# Design review: a minibinder for a bacterial outer membrane beta-barrel protein

The target is a bacterial outer membrane protein beta-barrel domain-containing protein.

Target sequence: MRTYLCAFGLLAALLGAAPAHAQFSNRSLGLSLGYMDFKETAGLAGTPFIGLEGSLYIENGFEVVSLSKLMFPKDTYASPEKRVVGLAPSLGIRYLLLEESIRPYIGTDVSYLIVFKDSISNFVGIGPNAGVDFFLSDSVSLGVRAQYNFYIALNEDTQTSLTGSVGLATYF

Starting binder: DSDEEIAKLPPGARQPARFRKQKKELKDKGGDPDAVIKRQLEALFDLFNFPINKPKGSIIEYFKLFLKVFL

Predicted starting complex, target first:
Amino acid sequence: MRTYLCAFGLLAALLGAAPAHAQFSNRSLGLSLGYMDFKETAGLAGTPFIGLEGSLYIENGFEVVSLSKLMFPKDTYASPEKRVVGLAPSLGIRYLLLEESIRPYIGTDVSYLIVFKDSISNFVGIGPNAGVDFFLSDSVSLGVRAQYNFYIALNEDTQTSLTGSVGLATYF
Amino acid sequence: DSDEEIAKLPPGARQPARFRKQKKELKDKGGDPDAVIKRQLEALFDLFNFPINKPKGSIIEYFKLFLKVFL
Repeated sequence: MRTYLCAFGLLAALLGAAPAHAQFSNRSLGLSLGYMDFKETAGLAGTPFIGLEGSLYIENGFEVVSLSKLMFPKDTYASPEKRVVGLAPSLGIRYLLLEESIRPYIGTDVSYLIVFKDSISNFVGIGPNAGVDFFLSDSVSLGVRAQYNFYIALNEDTQTSLTGSVGLATYF
Repeated sequence: DSDEEIAKLPPGARQPARFRKQKKELKDKGGDPDAVIKRQLEALFDLFNFPINKPKGSIIEYFKLFLKVFL
């Protein structure tokens, strides 16, 4: 459980270290907007989210990545139905299939979904993702991403999700 | 690997090329070319509060450990 918050730590390290202590240009930081479909069977209606992305380029097209999502899904099991707060930090790897102006990738990550309703519900997920980064300059990209997750519910039934997002990232 | 050669690359290749150049320059000065990545990965392991032994050797060993622990 405690380790599922590491994605925020990665983003904080990127933010805190980049301007003052950077020795190498292997980082990115970005913002995204997307939609997460919980497949309604878990009581959460699909919802848009905002995301904060971070990446570290490692070697040979491999990157460590994080996408932390904030969302306000509708809890359809509540009476009356109401929106709750959802946080979904993640940490994973991706492989850049090409390193060009158009940069397709495939990857996988571990993500948590934390839902704050009358009681806190936790889901741990793993799943593949794919996307494309379109470089607008050598330091800015516009990207699209899709991900399919398999969640293991700690307090609820197993569920899946499908997400899609669009984002802008800066590279430094 | 000059700045002019890097500027001729497609935009998505420029950051990896700059990073490779920076690593080579550090190696030429007698440093460890993977020091930044090792530090970054060690910070991630410490943040997770995960009781692991730090691997010896190349960046590839750190990357394998990351895969084993987190994915």

Every structure and binding effect described here is computed, not measured.

1. The first round tries P16L in binder helix 2, where the proline rests against target Y57 and E99. The edit has essentially no predicted effect on binding, and the starting sequence remains the working design. Leucine keeps both neighbors and reaches target R103, but binder G12 loses its backbone hydrogen bond to target E100, so gains and losses may cancel.

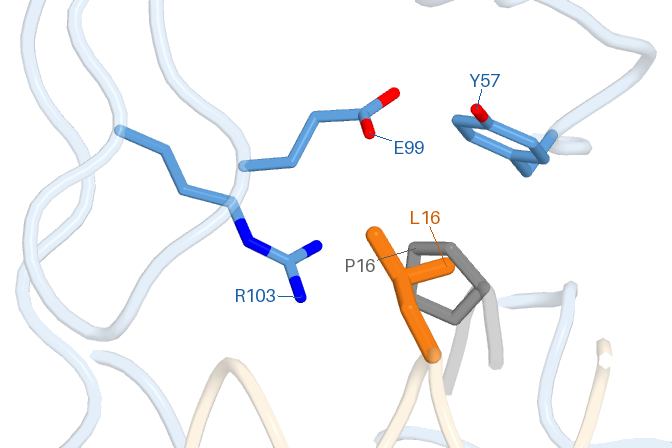
P16L, with the old side chain in gray, the new one in orange, and target Y57, E99 and R103 in blue. Each close-up shows one of several predicted models, with close polar atoms joined by dashes; the discussion ignores those that don't recur across predictions.

2. P16V puts a smaller, branched residue beside the same target Y57 and E99. The variant is modelled as equivalent to the working design, so P16 stays. Valine keeps both contacts, suggesting that several modest nonpolar side chains can serve here.

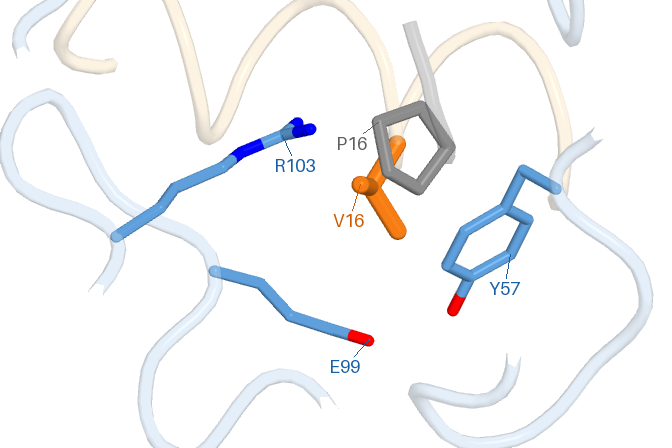
P16V beside target Y57, E99 and R103.

3. Q15Y+L71I replaces a glutamine that hydrogen-bonds to the backbone of target S25 and R27, and a terminal leucine that touches target I93, T108 and V110. The pair is expected to leave the binder holding less tightly and is dropped. No reliable pose emerges, and neither edit can be blamed alone.

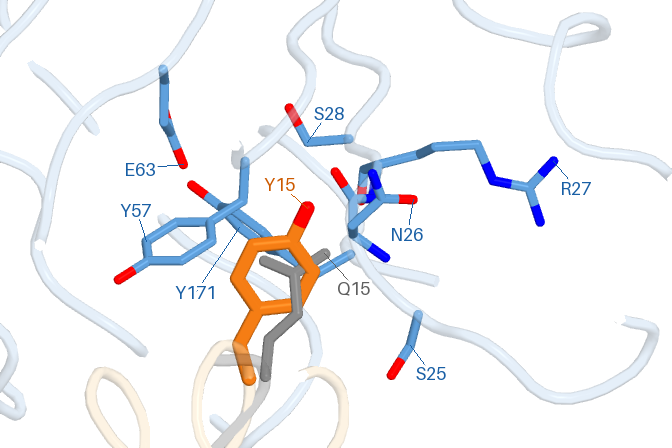
Q15Y near target S25, N26, R27 and Y171.

4. Q15I changes only that glutamine, which also lies against target N26 and Y171. With this edit, predicted binding weakens, and Q15 stays. The new contacts are uncertain, though an isoleucine side chain cannot replace the amide's hydrogen bonds.

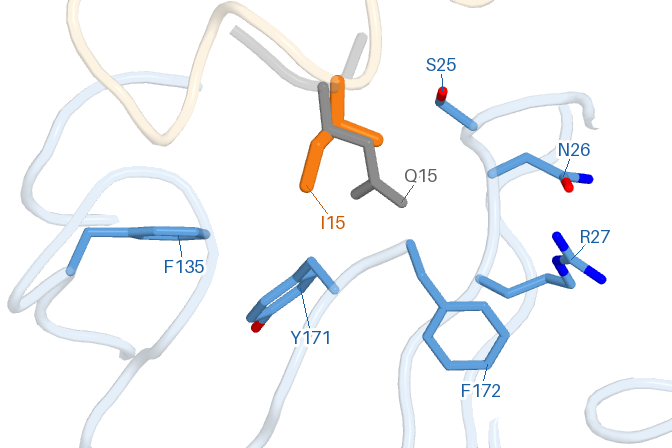
Q15I near target S25, N26, R27, Y171 and F172.

5. P11S+R18N alters a proline touching target S101 and S137 and an arginine salt-bridged to target D138. Relative to the working design, the variant is predicted to bind worse and is set aside. It cannot be placed reliably. Losing the proline's rigidity, the charge pair or both could be responsible.

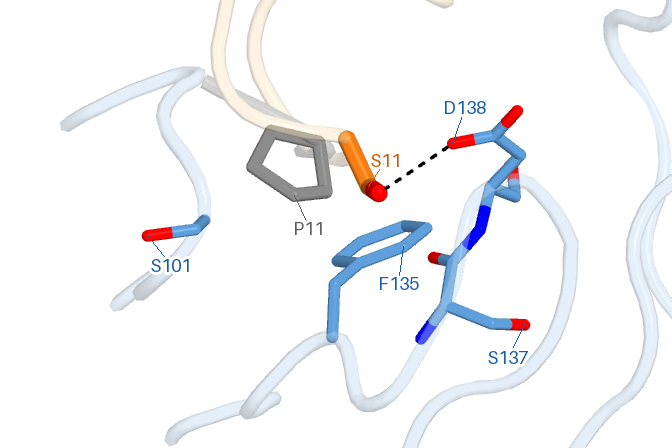
P11S near target S101, F135, S137 and D138.

6. Q15R puts a long, charged side chain where glutamine bonds to the backbone of target S25 and R27. The modelled interaction loses strength, and the edit is dropped. The pose is unresolved, but since arginine also donates hydrogen bonds, size or charge may matter too.

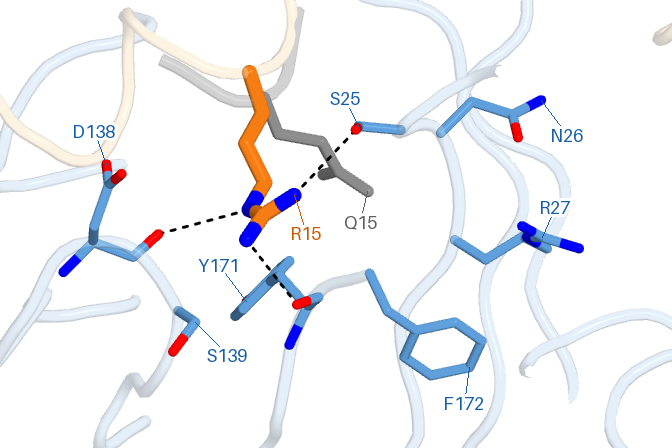
Q15R near target S25, R27, D138 and Y171.

7. Q15N+L47Q shortens that same amide and replaces a helix 3 leucine touching target C6 and G9. The predicted effect is favorable, and the pair enters the working design. N15 only grazes target S25, D138, Y171 and F172, while Q47 hydrogen-bonds to target S66. The binder shifts, bringing its L41 onto target V64 and taking its D34 away from the like-charged target E59. The new bond and seating plausibly help, though this round does not separate the edits.

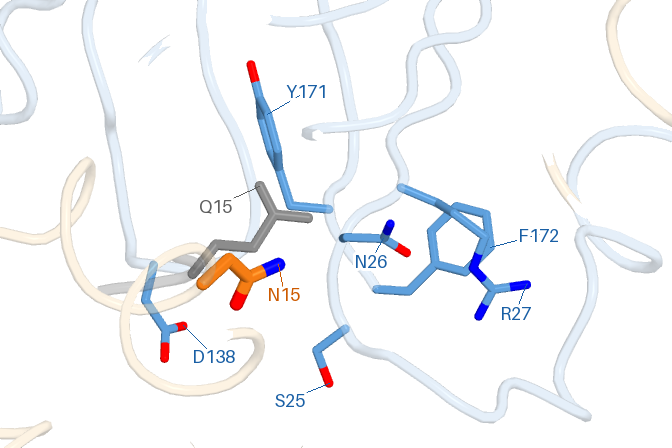
Q15N near target S25, D138, Y171 and F172.

8. G12I adds a side chain to a glycine whose backbone hydrogen-bonds to target E100 and R103. The variant behaves as an improved binder in the prediction and is carried forward. Isoleucine lies against target E99, E100 and F135, the pose moves, and binder R14 gains a salt bridge to target D138. These gains seem to outweigh the lost backbone bonds.

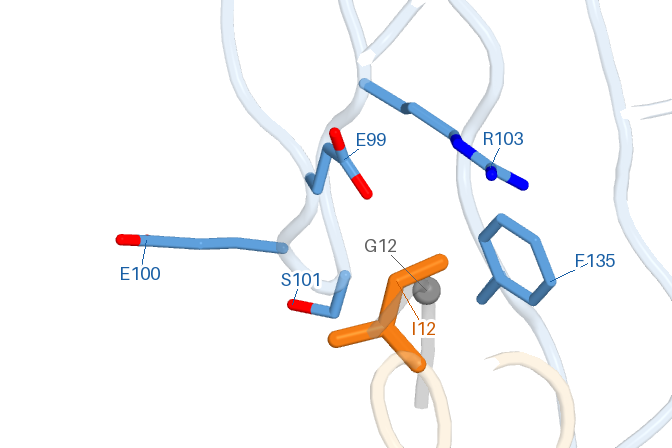
G12I beside target E99, E100, R103 and F135.

9. D1M changes the binder's first residue, which has no consistent contact with the target. The edit is expected to leave the binder far less tightly bound and is discarded. No dependable pose results, and the contacts do not explain the loss.

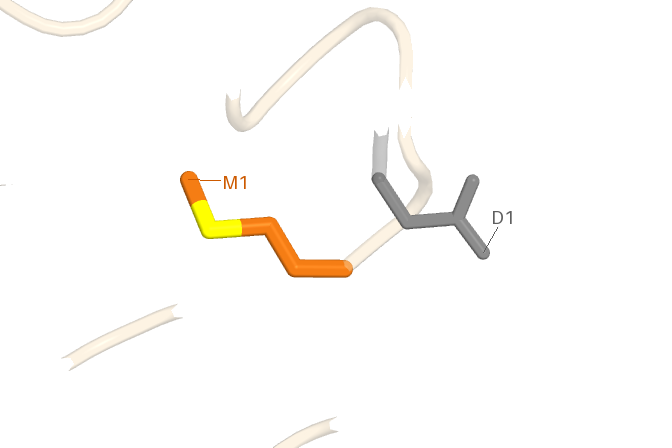
D1M laid onto the earlier design's pose, with no target residue close enough to draw.

10. L44A trims a helix 3 leucine that sits against target V64, S66 and L91. With this edit, computed binding improves, and A44 joins the working design. Alanine only brushes target L56 and L91, while binder F70 gains target S66 and binder L71 takes over its backbone hydrogen bond to target R27. Less bulk may let the binder's C-terminal end settle better.

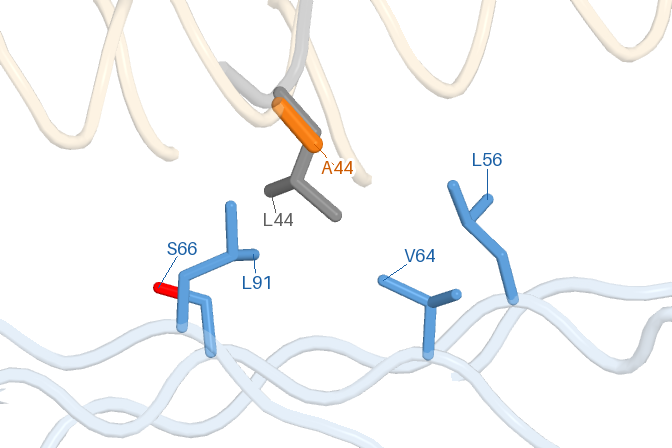
L44A among target L56, V64, S66 and L91.

11. A44L+I59E restores leucine where alanine skims target L56 and L91, and replaces a helix 4 isoleucine touching target L70 and F116. Relative to the working design, predicted binding is far worse, and neither edit is kept. L44 regains its old contacts, binder L71 loses its bond to target R27, and binder E59 touches only target F116. Undoing round 10 probably costs something, and placing a charge on a nonpolar patch may add to it.

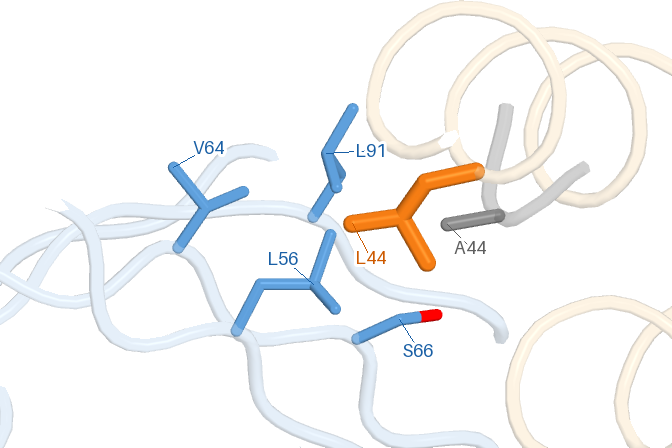
A44L among target L56, V64, S66 and L91.

12. F63D replaces a helix 4 ring that covers target L52, S68, L70 and L87. The modelled interaction loses a great deal of strength, so F63 stays. No trustworthy pose is found. A short carboxylate is probably a poor match for these largely hydrophobic strands.

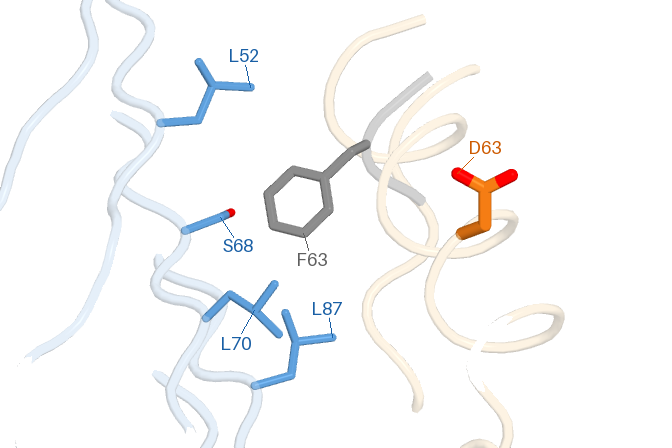
F63D laid onto the earlier design's pose, near target L52, S68, L70 and L87.

13. I12G+G57S removes the isoleucine touching target E99, E100 and F135 and changes a helix 4 glycine with no lasting target contact. The prediction is favorable, and both edits are adopted. G12 recovers its backbone bonds to target E100 and R103, and binder P10 and P11 regain nearby contacts, although binder R14 loses its salt bridge. S57 still has no steady partner. Since round 8 favored isoleucine over glycine, serine may supply the gain, perhaps by steadying its helix, but it is not tested alone.

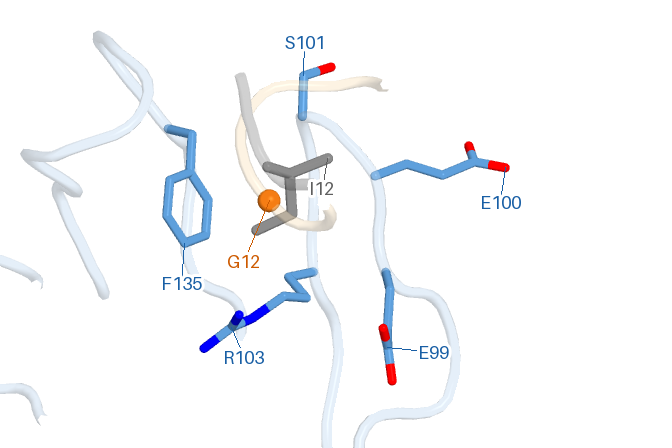
I12G beside target E99, E100, R103 and F135.

14. K23E reverses the charge of a helix 2 lysine lying against target F24. The variant is modelled as a severely compromised binder and is dropped. Its placement is uncertain. Glutamate may suit the aromatic ring less well than lysine's long, positively tipped chain, or it may disturb the binder's own charge balance.

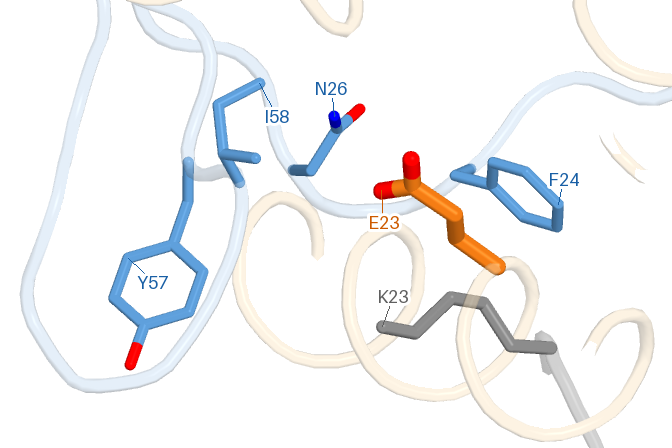
K23E laid onto the earlier design's pose, near target F24, N26, Y57 and I58.

15. F19N+F48W changes two binder rings: F19 meets target F24, N26, Y57 and I58, and F48 meets target P89, S90, L91, V110 and Y112. The pair is expected to leave binding much looser, and both phenylalanines stay. No clear pose emerges. Lost nonpolar contact at position 19 and crowding at 48 are both possible causes.

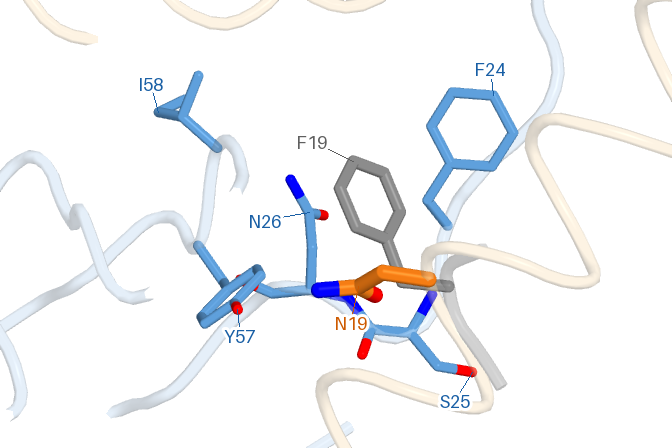
F19N laid onto the earlier design's pose, near target F24, N26, Y57 and I58.

16. Q22W replaces a helix 2 glutamine that touches target F24 and hydrogen-bonds to both the backbone and side chain of target S25. With this edit, predicted binding weakens, and Q22 is retained. Tryptophan reaches target F24 but lacks those bonds, and binder K23 and L26 lose their hold on that ring. New hydrogen bonds elsewhere apparently do not compensate.

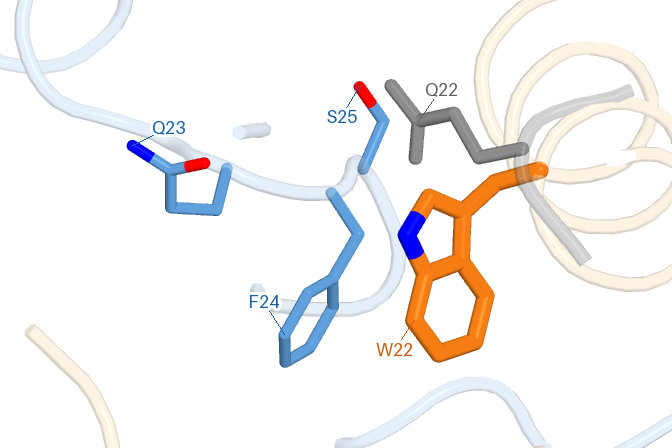
Q22W beside target Q23, F24 and S25.

17. N15Q lengthens the asparagine, which by now hydrogen-bonds to the backbone of target F172. Relative to the working design, it is predicted to bind about the same, so N15 stays. Glutamine bonds to the backbone of target R27 and F172 and touches target S25, N26 and Y171. Either amide seems to serve, which hints that L47Q drove the gain in round 7, though the surrounding design has since changed.

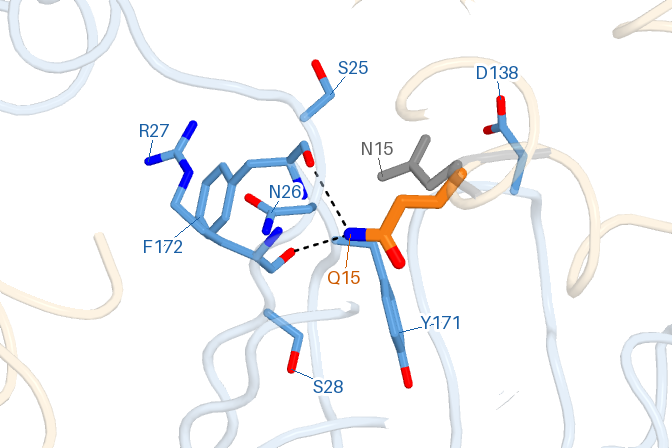
N15Q near target S25, N26, R27, Y171 and F172.

The best design overall comes from round 13 and differs from the start by Q15N+L44A+L47Q+G57S. It is predicted to bind far better than the starting binder, and its interface is modelled with confidence.

Final binder: DSDEEIAKLPPGARNPARFRKQKKELKDKGGDPDAVIKRQLEAAFDQFNFPINKPKSSIIEYFKLFLKVFL

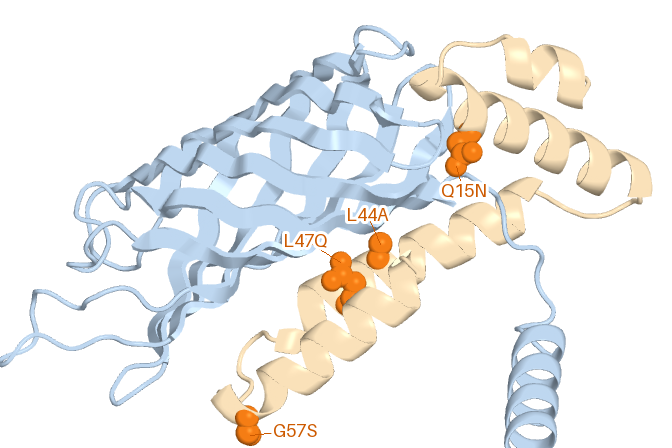
The whole final complex, with the target in pale blue, the binder in pale orange and the side chains that differ from the start as orange spheres.

The predictions favor a binder that covers the target's strands with large nonpolar side chains. Binder F48 lies over target P89, L91, V110 and Y112, binder F63 over target L52, L70 and L87, and binder I59 against target L70 and F116. Binder Y62, F66, L67, F70 and L71 extend that surface. Within it, alanine is preferred to leucine at position 44, and glutamine at 47 gives target S66 a polar partner.

Along binder helix 2, they favor a neutral amide at 15, a glutamine at 22 to bond with target S25, and a lysine at 23 beside target F24. Binder F19 also meets that ring, and binder R18 pairs with target D138, though neither is tested alone. Position 16 accepts proline, valine or leucine, and position 12 can engage the target through either glycine's backbone or isoleucine's side chain.

The predictions argue against acidic residues at binder positions 23 and 63, and possibly 59, as well as isoleucine or arginine at 15 and tryptophan at 22. They also favor keeping binder D1 over methionine, so a residue without target contacts should not be assumed free to change.